# Seventeen redesigns of a minibinder for a LytTR-type domain

The target was the HTH LytTR-type domain-containing protein from Mogibacterium.

Target sequence: MEKDGNGSKDVIPIITKERYCKIKVDEIEFIEQIESMLHIMTIEHQEYIFRGKIEDIVPIISGKSFYRVMKKLVVNFDNVQNMGKSTMNFVSGITYGIGRNNFLKARRAYKNYLYGYPPFLGREERHGSNVAETFEYQGREEDMEEE

Starting binder, 94 residues: MKKEKIKKMKEVLSLIIEALNMVLKYLEKKGYSKDSAEYQNAKELIEKAKSEEAIKNLYVIYGSFLGMKKYGVLKTKKGKAIVRKIVKLRMELQ

Folding the sequences together gives this model.
């Protein structure tokens, strides 16, 4: 049960009416669910957008370098080049901005990752509030201005 | 390589620019300094989307744009509609 580069188990299969393919987990920069659509962005500048739920992906990436920034967004710290002032800057050149509370937590997690500690994907030990960050992302409040 | 694909990529970029201009105006109303990281991030992304390299860099521009959905102006009925259209067009480009 040692995970020593068997590689072939570290893929996310995409099986849709339009295509069959696989996504190498170590190439993923981030995974985001927007409504019913999963967005998977990779270091090879390939995006995959398909119907799915992020909860179906989480078990596949468990035990890797993934950090759950919020309910519908996970990032692979292996492919984060650095943290900006309020952004996660990915190897591909993507600069992804997040709200301040989530950013401070992500930056602290990234610092621990750089020191060799595994990121906290799973959080969710016993918090039914693994969605607790949803309010802070959506309603944190630099964003709650007028519509 | 296909003219129809390039036309659709330009449409995605145009909608991204429209949404980002809404974000800039929103940030100004919220009192963000033009030196703030938030303002600069949005402004720089607009410049990338307007550049001659925008089509070649559409992947980076699109991925960076996804983070802008956090702003309340893009969570309004109008803002959500623009974002949905951007996502739909991007899916069609696959």
């Amino acid at each position: 049960m040692e995970k020593d580069g068997n590689g072939s188990k570290d893929v996310i299969p995409i099986i849709t009416k339009e295509r069959y393919c696989k996504i190498k987990v170590d190439e993923i920069e981030f995974i985001e669910q927007i409504e019913s659509m999963l967005h998977i962005m990779t270091i090879e500048h390939q995006e995959y957008i398909f119907r799915g739920k992020i909860e179906d992906i989480v078990p596949i990436i468990s035990g890797k370098s993934f950090y759950r920034v919020m309910k519908k967004l996970v990032v692979n710290f292996d492919n984060v080049q650095n943290m900006g002032k309020s952004t996660m800057n990915f190897v591909s050149g993507i600069t992804y901005g997040i709200g301040r509370n989530n950013f401070l937590k992500a930056r602290r997690a990234y610092k621990n990752y750089l020191y060799g500690y595994p990121p906290f994907l799973g959080r969710e030990e016993r918090h039914g509030s693994n969605v607790a960050e949803t309010f802070e992302y959506q309603g944190r409040e630099e964003d709650m201005e007028e519509e | 390589m296909k003219k129809e694909k390039i036309k659709k990529m330009k449409e995605v970029l145009s909608l991204i620019i429209e949404a980002l201009n809404m974000v800039l105006k929103y940030l100004e109303k919220k009192g963000y300094s033009k030196d703030s990281a938030e303002y600069q991030n949005a402004k720089e992304l607009i410049e990338k989307a307007k550049s001659e390299e925008a089509i070649k860099n559409l992947y980076v521009i699109y991925g960076s744009f996804l983070g802008m959905k956090k702003y309340g102006v893009l969570k309004t009925k109008k803002g959500k509609a623009i974002v949905r259209k951007i996502v739909k067009l991007r899916m069609e480009l696959q």

Every structure I describe, and every gain, loss or neutral effect, was a computational estimate; nothing here was measured.

## Tyrosine 59 to histidine, tyrosine 62 to phenylalanine, glutamine 94 to leucine

The first design carried three mutations: tyrosine 59 to histidine and tyrosine 62 to phenylalanine, both in the binder's third helix, and glutamine 94 to leucine in the tail. In the template, Tyr59 lay against the target's Met41, His45, Gln46, Glu47 and Ile94 and hydrogen-bonded to the backbone of Thr42. Tyr62 packed on His39 and Ile49, with a hydrogen bond to His39, and Gln94 hydrogen-bonded to Arg19.

Grafting this trio onto the template was predicted to loosen its grip on the target, so the template stayed. His59 found new hydrogen bonds, to Glu47 and the backbone of His45, but lost Ile94. Phe62 made only glancing contact, and Leu94 swapped Arg19 for Glu47 and Ile49. Lost polar partners at 62 and 94 may have mattered, though the three changes can't be separated.

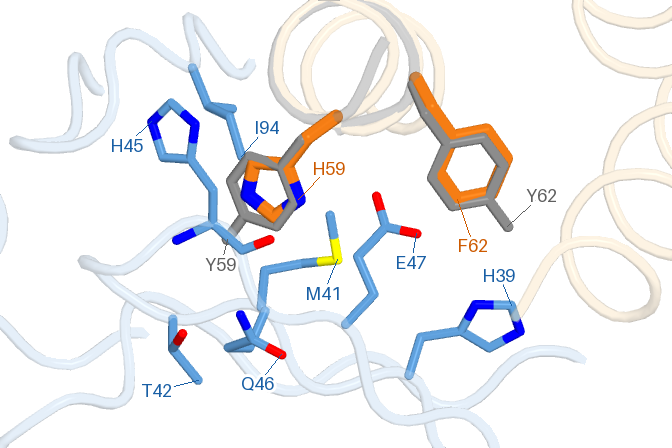
Tyrosine 59 to histidine and tyrosine 62 to phenylalanine, with the old side chains in gray, the new ones in orange and target residues in blue, including His39, Thr42, His45 and Glu47. Each close-up shows one of several predicted models, with close polar atoms joined by dashes; some don't hold up in repeat predictions, and the text doesn't count them.

## Alanine 37 to serine, lysine 69 to proline, valine 73 to aspartate

Next came alanine 37 to serine in helix 2, lysine 69 to proline in helix 3, and valine 73 to aspartate in the following loop. Ala37 had packed on the target's Lys85. Lys69 had formed a salt bridge with Glu32 and rested on Ile34. Val73 had no steady contact.

Incorporating these mutations was predicted to reduce affinity, and the template was kept. Pro69 now sat against Ile98, Ser37 only brushed Ser86, and Asp73 still touched nothing steadily. Elsewhere, the binder's Asn41 gained a hydrogen bond to Ser86, while Tyr62 stopped packing on His39. One likely contributor was the loss of a positive charge facing Glu32, but the design doesn't isolate it.

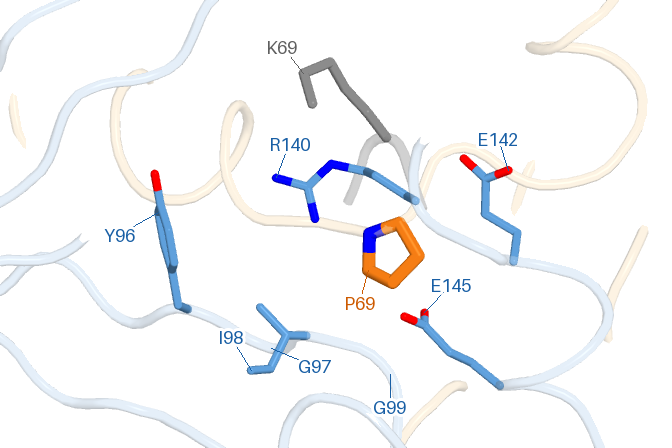
Lysine 69 to proline, shown with the target's Tyr96, Gly97, Ile98 and Gly99 among the nearby residues.

## Tyrosine 62 to arginine

This design had a single mutation, tyrosine 62 to arginine. As before, the template's Tyr62 packed on the target's His39 and Ile49 and hydrogen-bonded to His39.

Tyrosine 62 to arginine, the predicted call: much worse. The template stayed. The modelling could not place this binder reliably, so there are no new contacts to discuss. My inference is that a flexible, charged side chain was a poor replacement for an aromatic ring in this partly greasy spot.

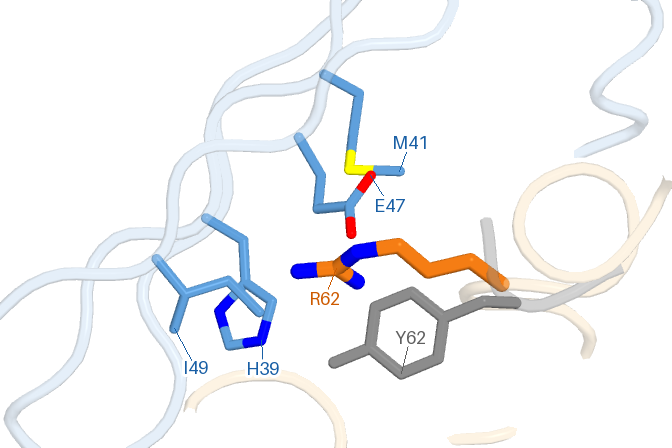
Tyrosine 62 to arginine, laid onto the earlier design's pose, with the target's His39, Met41, Glu47 and Ile49.

## Tyrosine 59 to phenylalanine, valine 60 to aspartate, serine 64 to proline

Three helix 3 mutations came together here: tyrosine 59 to phenylalanine, valine 60 to aspartate, and serine 64 to proline. Tyr59 had its broad packing and its hydrogen bond to the backbone of Thr42. Val60 packed on the target's Gly93, and Ser64 hydrogen-bonded to the backbone of Thr95.

I'd file this triple mutant as strongly affinity-reducing, by prediction, and it was not carried forward. Again, no trustworthy placement emerged, so no contact could be credited or blamed. Proline is a known helix disruptor and is a reasonable suspect, but this design alone can't convict it.

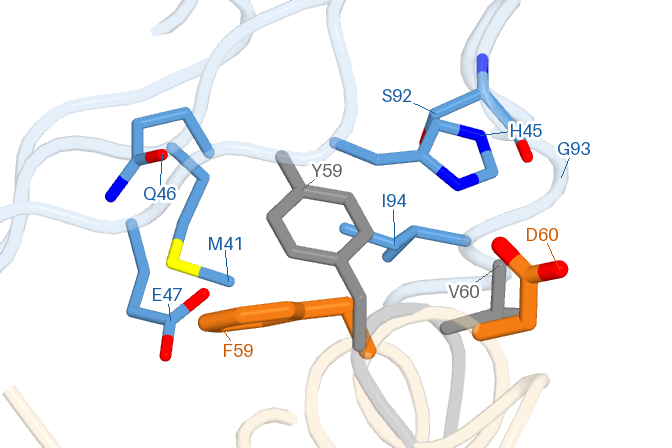
Tyrosine 59 to phenylalanine and valine 60 to aspartate, laid onto the earlier design's pose, near the target's His45, Glu47, Gly93 and Ile94.

## Valine 60 to serine, tyrosine 62 to phenylalanine

Here valine 60 became serine and tyrosine 62 became phenylalanine. In the template, Val60 touched the target's Gly93, while Tyr62 held His39 and Ile49.

With this pair, the binder was expected to bind less tightly, and the template survived. Ser60 packed on Gly93 and Ile94, so contact there was not lost. Phe62 moved its packing to Met41 and Glu47, and the binder's Tyr59 added Ser92. The missing hydrogen bond to His39 is a plausible reason, since phenylalanine lacks the hydroxyl, though the mutations came as a pair.

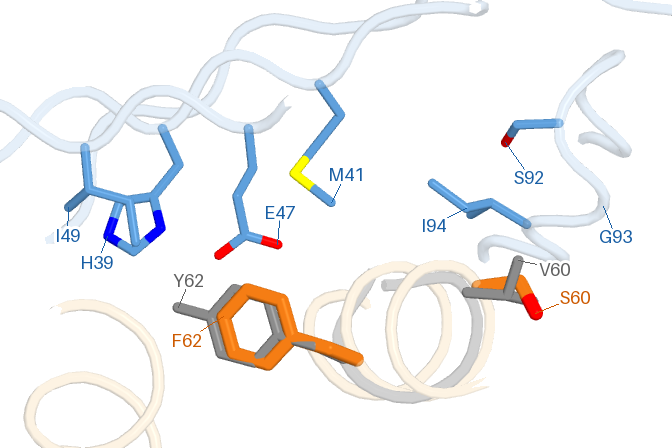
Tyrosine 62 to phenylalanine and valine 60 to serine, with the target's His39, Met41, Glu47, Gly93 and Ile94.

## Tyrosine 71 to phenylalanine

The next design changed one residue in the loop after helix 3, tyrosine 71 to phenylalanine. Tyr71 had no steady contact with the target.

For the binder carrying this mutation, association with the target was predicted to be favored over the template. It became the new template, with Phe71 in place. Phe71 had no steady contact either, so the interface doesn't explain the gain. The change removed one hydroxyl and kept the ring; beyond that, I can't say why it helped.

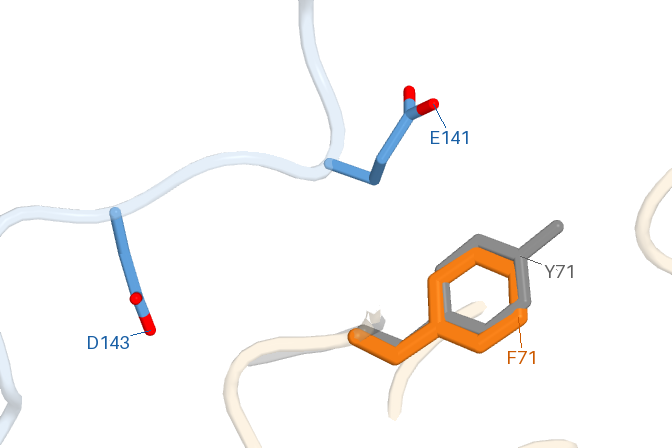
Tyrosine 71 to phenylalanine, with the target's Glu141 and Asp143.

## Methionine 68 to glutamine

Methionine 68 to glutamine, in helix 3, was tried on that new template. Met68 made no steady contact with the target.

Grafting it on was predicted to leave the grip on the target essentially unchanged, and the template was retained. Gln68 touched nothing steadily. The binder's Lys70 lost a hydrogen bond to the backbone of the target's Ile98, apparently at little cost. A residue without a partner probably had little to lose.

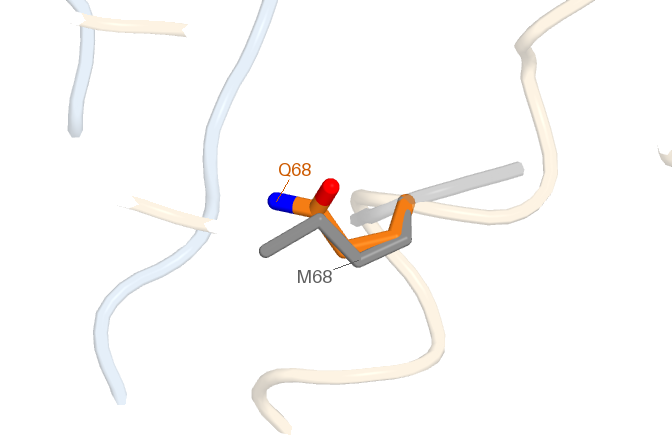
Methionine 68 to glutamine, with no target residue close enough to be drawn.

## Serine 64 to proline

Now serine 64 to proline came by itself. The template's Ser64 hydrogen-bonded to the backbone of the target's Thr95 from within helix 3.

Incorporating this mutation was predicted to reduce affinity sharply, and the template stayed. No reliable placement came out of the modelling. Proline can't make the usual helix backbone hydrogen bond, and its side chain can't replace serine's polar contact; either could be the reason. This also shows that the proline alone was enough to produce a large predicted loss, leaving its two companions in the earlier triple mutant unjudged.

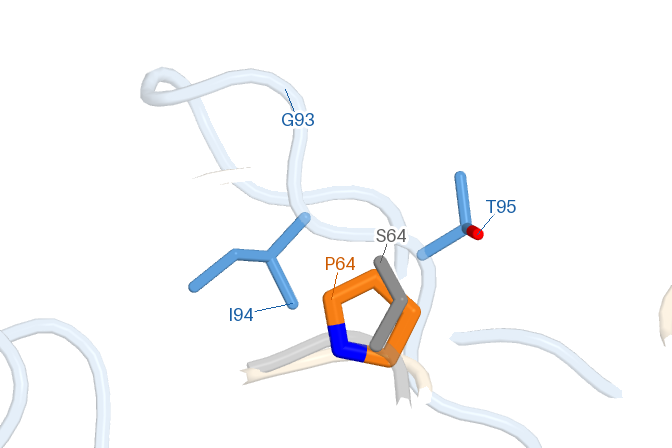
Serine 64 to proline, laid onto the earlier design's pose, with the target's Gly93, Ile94 and Thr95.

## Methionine 91 to tyrosine, glutamine 94 to tyrosine

Two tyrosines went in near the end of the chain: methionine 91 to tyrosine in helix 4 and glutamine 94 to tyrosine in the tail. Met91 packed on the target's Met37 and Ile49. Gln94 hydrogen-bonded to Arg19 and to the backbone of Ile49, also packing on Ile49.

Methionine 91 to tyrosine with glutamine 94 to tyrosine, the predicted call: worse. The template held. Tyr91 kept both of its neighbors, and Tyr94 touched Arg19, Glu47, Tyr48 and Ile49, with hydrogen bonds to Arg19. Meanwhile, the binder's Tyr59 lost a hydrogen bond to Glu29. More contact didn't mean a better prediction, and the contacts don't clearly explain why.

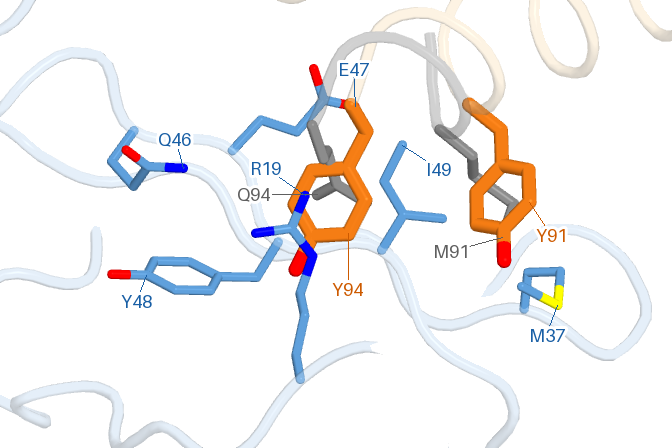
Glutamine 94 to tyrosine and methionine 91 to tyrosine, with the target's Arg19, Met37, Glu47, Tyr48 and Ile49.

## Valine 60 to isoleucine, lysine 69 to valine, arginine 90 to lysine

This design combined valine 60 to isoleucine and lysine 69 to valine in helix 3 with arginine 90 to lysine in helix 4. Val60 packed on the target's Gly93. Lys69 paired with Glu32 and packed on Ile34. Arg90 paired with Glu47 and packed on Ile49.

I'd classify this mutant as affinity-enhancing, by prediction, and all three changes entered the template. Ile60 reached His45 as well as Gly93, Val69 kept Ile34 without the salt bridge, and Lys90 kept its salt bridge with Glu47. The binder's Leu66 gained His39 and Met41, and Asn41 gained a hydrogen bond to the backbone of Lys85, while Tyr59 and Lys70 lost some contacts. Added nonpolar packing may have outweighed the lost charge pair, but no single mutation earns the credit.

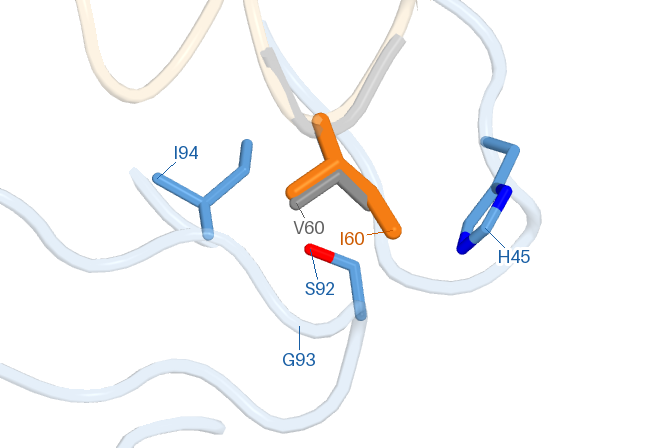
Valine 60 to isoleucine, with the target's His45, Ser92, Gly93 and Ile94.

## Tyrosine 59 to threonine, lysine 90 to arginine, glutamine 94 to phenylalanine

Three positions changed again: tyrosine 59 to threonine, lysine 90 to arginine, and glutamine 94 to phenylalanine. Tyr59 still had its five packing partners and the Thr42 backbone bond. Lys90 paired with the target's Glu47, and Gln94 hydrogen-bonded to the backbone of Ile49.

With these mutations, the binder was expected to bind less tightly, so the template went on unchanged. Thr59 kept only His45 and Glu47, with a hydrogen bond to the latter. Arg90 preserved the salt bridge, and Phe94 packed on Glu47 and Ile49. The smaller side chain at 59 probably gave up useful surface, though it was not tested alone.

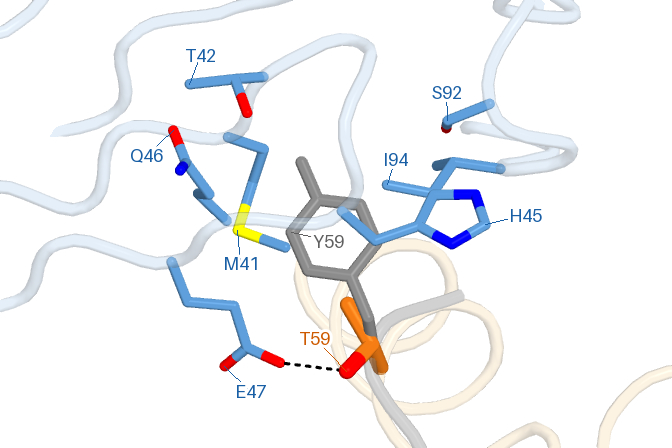
Tyrosine 59 to threonine, with the target's Met41, Thr42, His45, Gln46, Glu47 and Ile94.

## Alanine 37 to histidine, valine 83 to alanine

Here alanine 37 became histidine in helix 2 and valine 83 became alanine in helix 4. Ala37 packed on the target's Lys85; Val83 made only a light touch on Ile34.

For the binder carrying both, association with the target was predicted to be disfavored relative to the template, which remained in place. His37 still packed on Lys85, and Ala83 had no steady contact. The binder's Tyr59 and Phe71 gained contacts, Asn41 traded one hydrogen bond for another, and Tyr62 lost its packing on His39. That last loss might have contributed, but this mixed picture doesn't settle the matter.

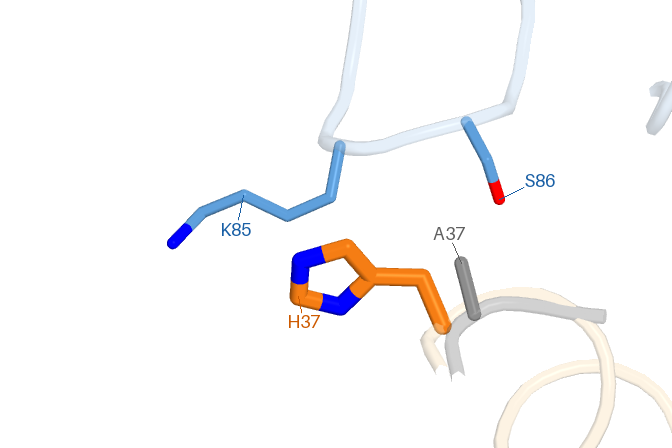
Alanine 37 to histidine, with the target's Lys85 and Ser86.

## Tyrosine 26 to proline, lysine 75 to serine

This design changed tyrosine 26 to proline in helix 1 and lysine 75 to serine in a loop. In the current template, Tyr26 had no steady target contact, and Lys75 only grazed Glu145.

Grafting the pair on was predicted to improve the grip on the target, and both mutations were carried forward. Neither new residue made steady contact. The gains appeared elsewhere: the binder's Tyr32 hydrogen-bonded to the backbone of Arg100, and its Glu38 bonded to and packed on Ser86, while Gln94 lost its bond to the Ile49 backbone. Those new polar contacts may explain the improvement, but not which mutation brought it.

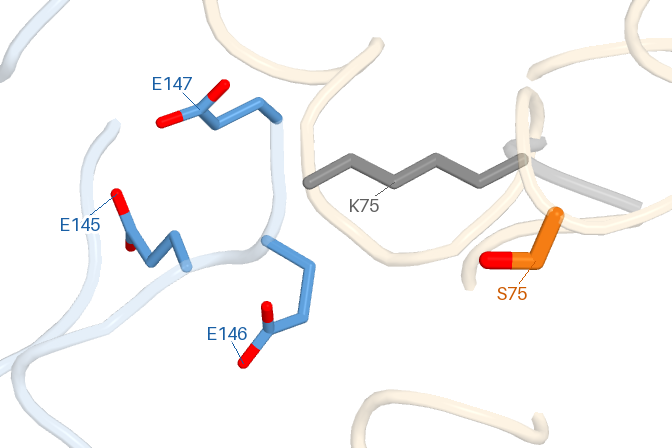
Lysine 75 to serine, with the target's Glu145, Glu146 and Glu147.

## Isoleucine 60 to serine

Position 60 then returned alone, isoleucine 60 to serine. Ile60 packed on the target's His45 and Gly93.

Incorporating serine was not predicted to alter affinity appreciably, and Ile60 stayed in the template. Ser60 packed on Gly93 and Ile94, and the binder's Lys90 added packing on Glu47. Contact with Ile94 may have made up for losing His45.

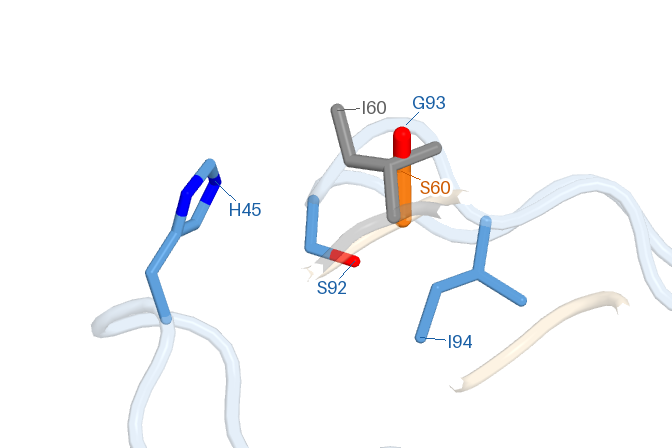
Isoleucine 60 to serine, with the target's His45, Ser92, Gly93 and Ile94.

## Lysine 70 to glutamine

Lysine 70 to glutamine was next, at the end of helix 3. Lys70 formed a salt bridge with the target's Glu32 and packed on Glu32 and Met70.

Lysine 70 to glutamine, the predicted call: no real difference. Lys70 was kept. Gln70 held Met70, added Ile98, and hydrogen-bonded to the backbone of Gly97. Its new polar contact plausibly offset the lost charge pair.

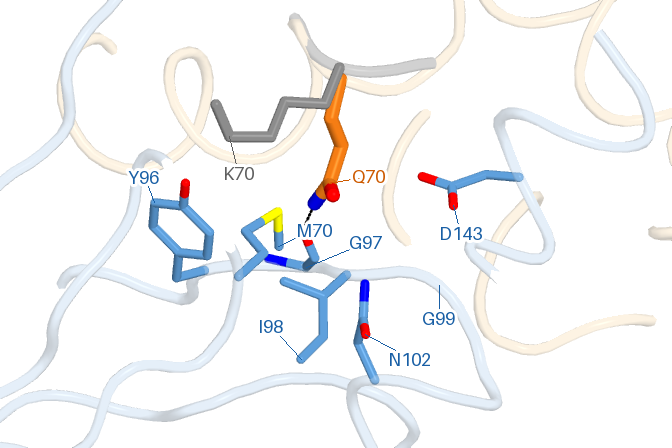
Lysine 70 to glutamine, with the target's Met70, Gly97, Ile98 and Gly99 among the nearby residues.

## Isoleucine 60 to leucine

Isoleucine 60 to leucine followed, starting from the same contacts with the target's His45 and Gly93.

I'd classify this mutant as affinity-neutral, by prediction, and the template was unchanged. Leu60 kept both neighbors and added Ile94, while the binder's Gln94 regained a hydrogen bond to the Ile49 backbone. Leucine and isoleucine are similar in size and greasiness, which fits the small effect.

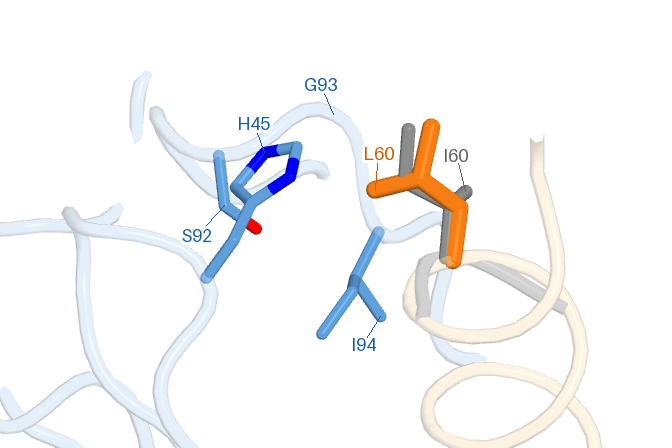
Isoleucine 60 to leucine, with the target's His45, Ser92, Gly93 and Ile94.

## Tyrosine 59 to phenylalanine, lysine 90 to glutamate

The last design paired tyrosine 59 to phenylalanine with lysine 90 to glutamate. Tyr59 had its wide packing and its hydrogen bond to the Thr42 backbone; Lys90 had its salt bridge with the target's Glu47.

With both mutations, the binder was expected to bind far less tightly, and neither was kept. Phe59 retained all five packing partners but lost the hydrogen bond. Glu90 sat near Glu47, negative beside negative, which is a likely reason for much of the loss, though the pair was never split.

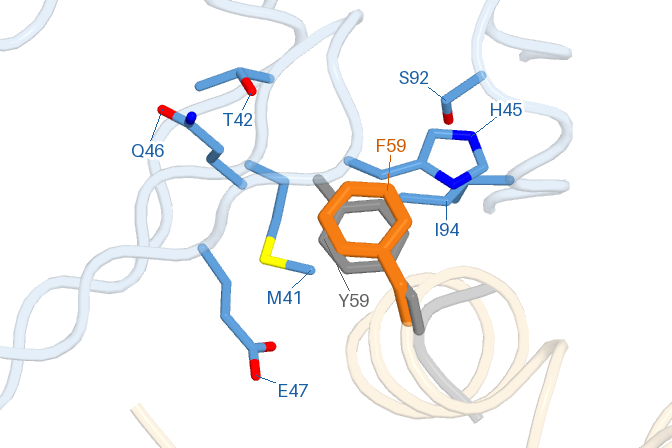
Tyrosine 59 to phenylalanine, with the target's Met41, Thr42, His45, Gln46, Glu47 and Ile94.

## Where the design ended

The best design was therefore the template from the Tyr26 and Lys75 round. It carried Pro26, Ile60, Val69, Phe71, Ser75 and Lys90, and was predicted to be far better than the start.

Final binder: MKKEKIKKMKEVLSLIIEALNMVLKPLEKKGYSKDSAEYQNAKELIEKAKSEEAIKNLYIIYGSFLGMVKFGVLSTKKGKAIVRKIVKLKMELQ

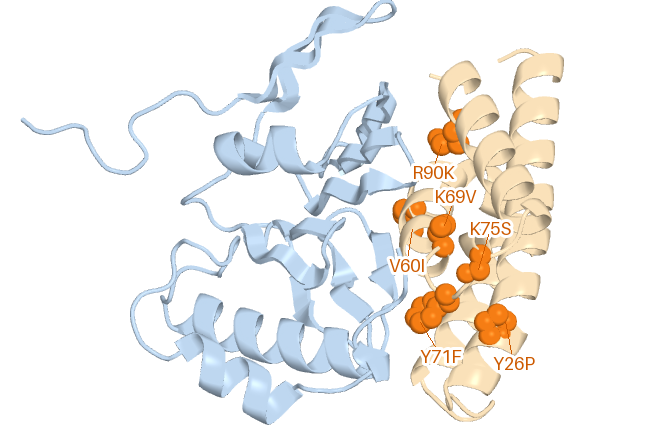
The whole final complex, with the target in pale blue, the binder in pale orange and the side chains that differ from the start as orange spheres.

## What this target wants from a binder

The predictions favor a third helix that presents tyrosines at 59 and 62. Tyr59 combined broad packing with a hydrogen bond to the Thr42 backbone; histidine, threonine and phenylalanine all appeared in weaker designs, though always in company. At 62, arginine alone was heavily disfavored, and phenylalanine appeared in two weaker combinations. Ser64 should stay: proline there was costly by itself.

Position 60 is forgiving. Isoleucine, leucine and serine scored alike, while aspartate was never tested cleanly. At 69, valine worked within a favorable trio, so the salt bridge with Glu32 was not essential there. At 70, lysine and glutamine were equivalent. Phe71 helped on its own, for reasons the contacts leave open.

Opposite the target's Glu47, position 90 suits a positive charge, and the predictions advise against a negative one, with the caveat that glutamate was tested alongside a change at 59. Gln94 outlasted leucine, tyrosine and phenylalanine, and Ala37 outlasted serine and histidine, but none of those swaps was isolated. Above all, the predictions favor keeping the polar contacts of helix 3 along with its packing, and keeping proline out of position 64.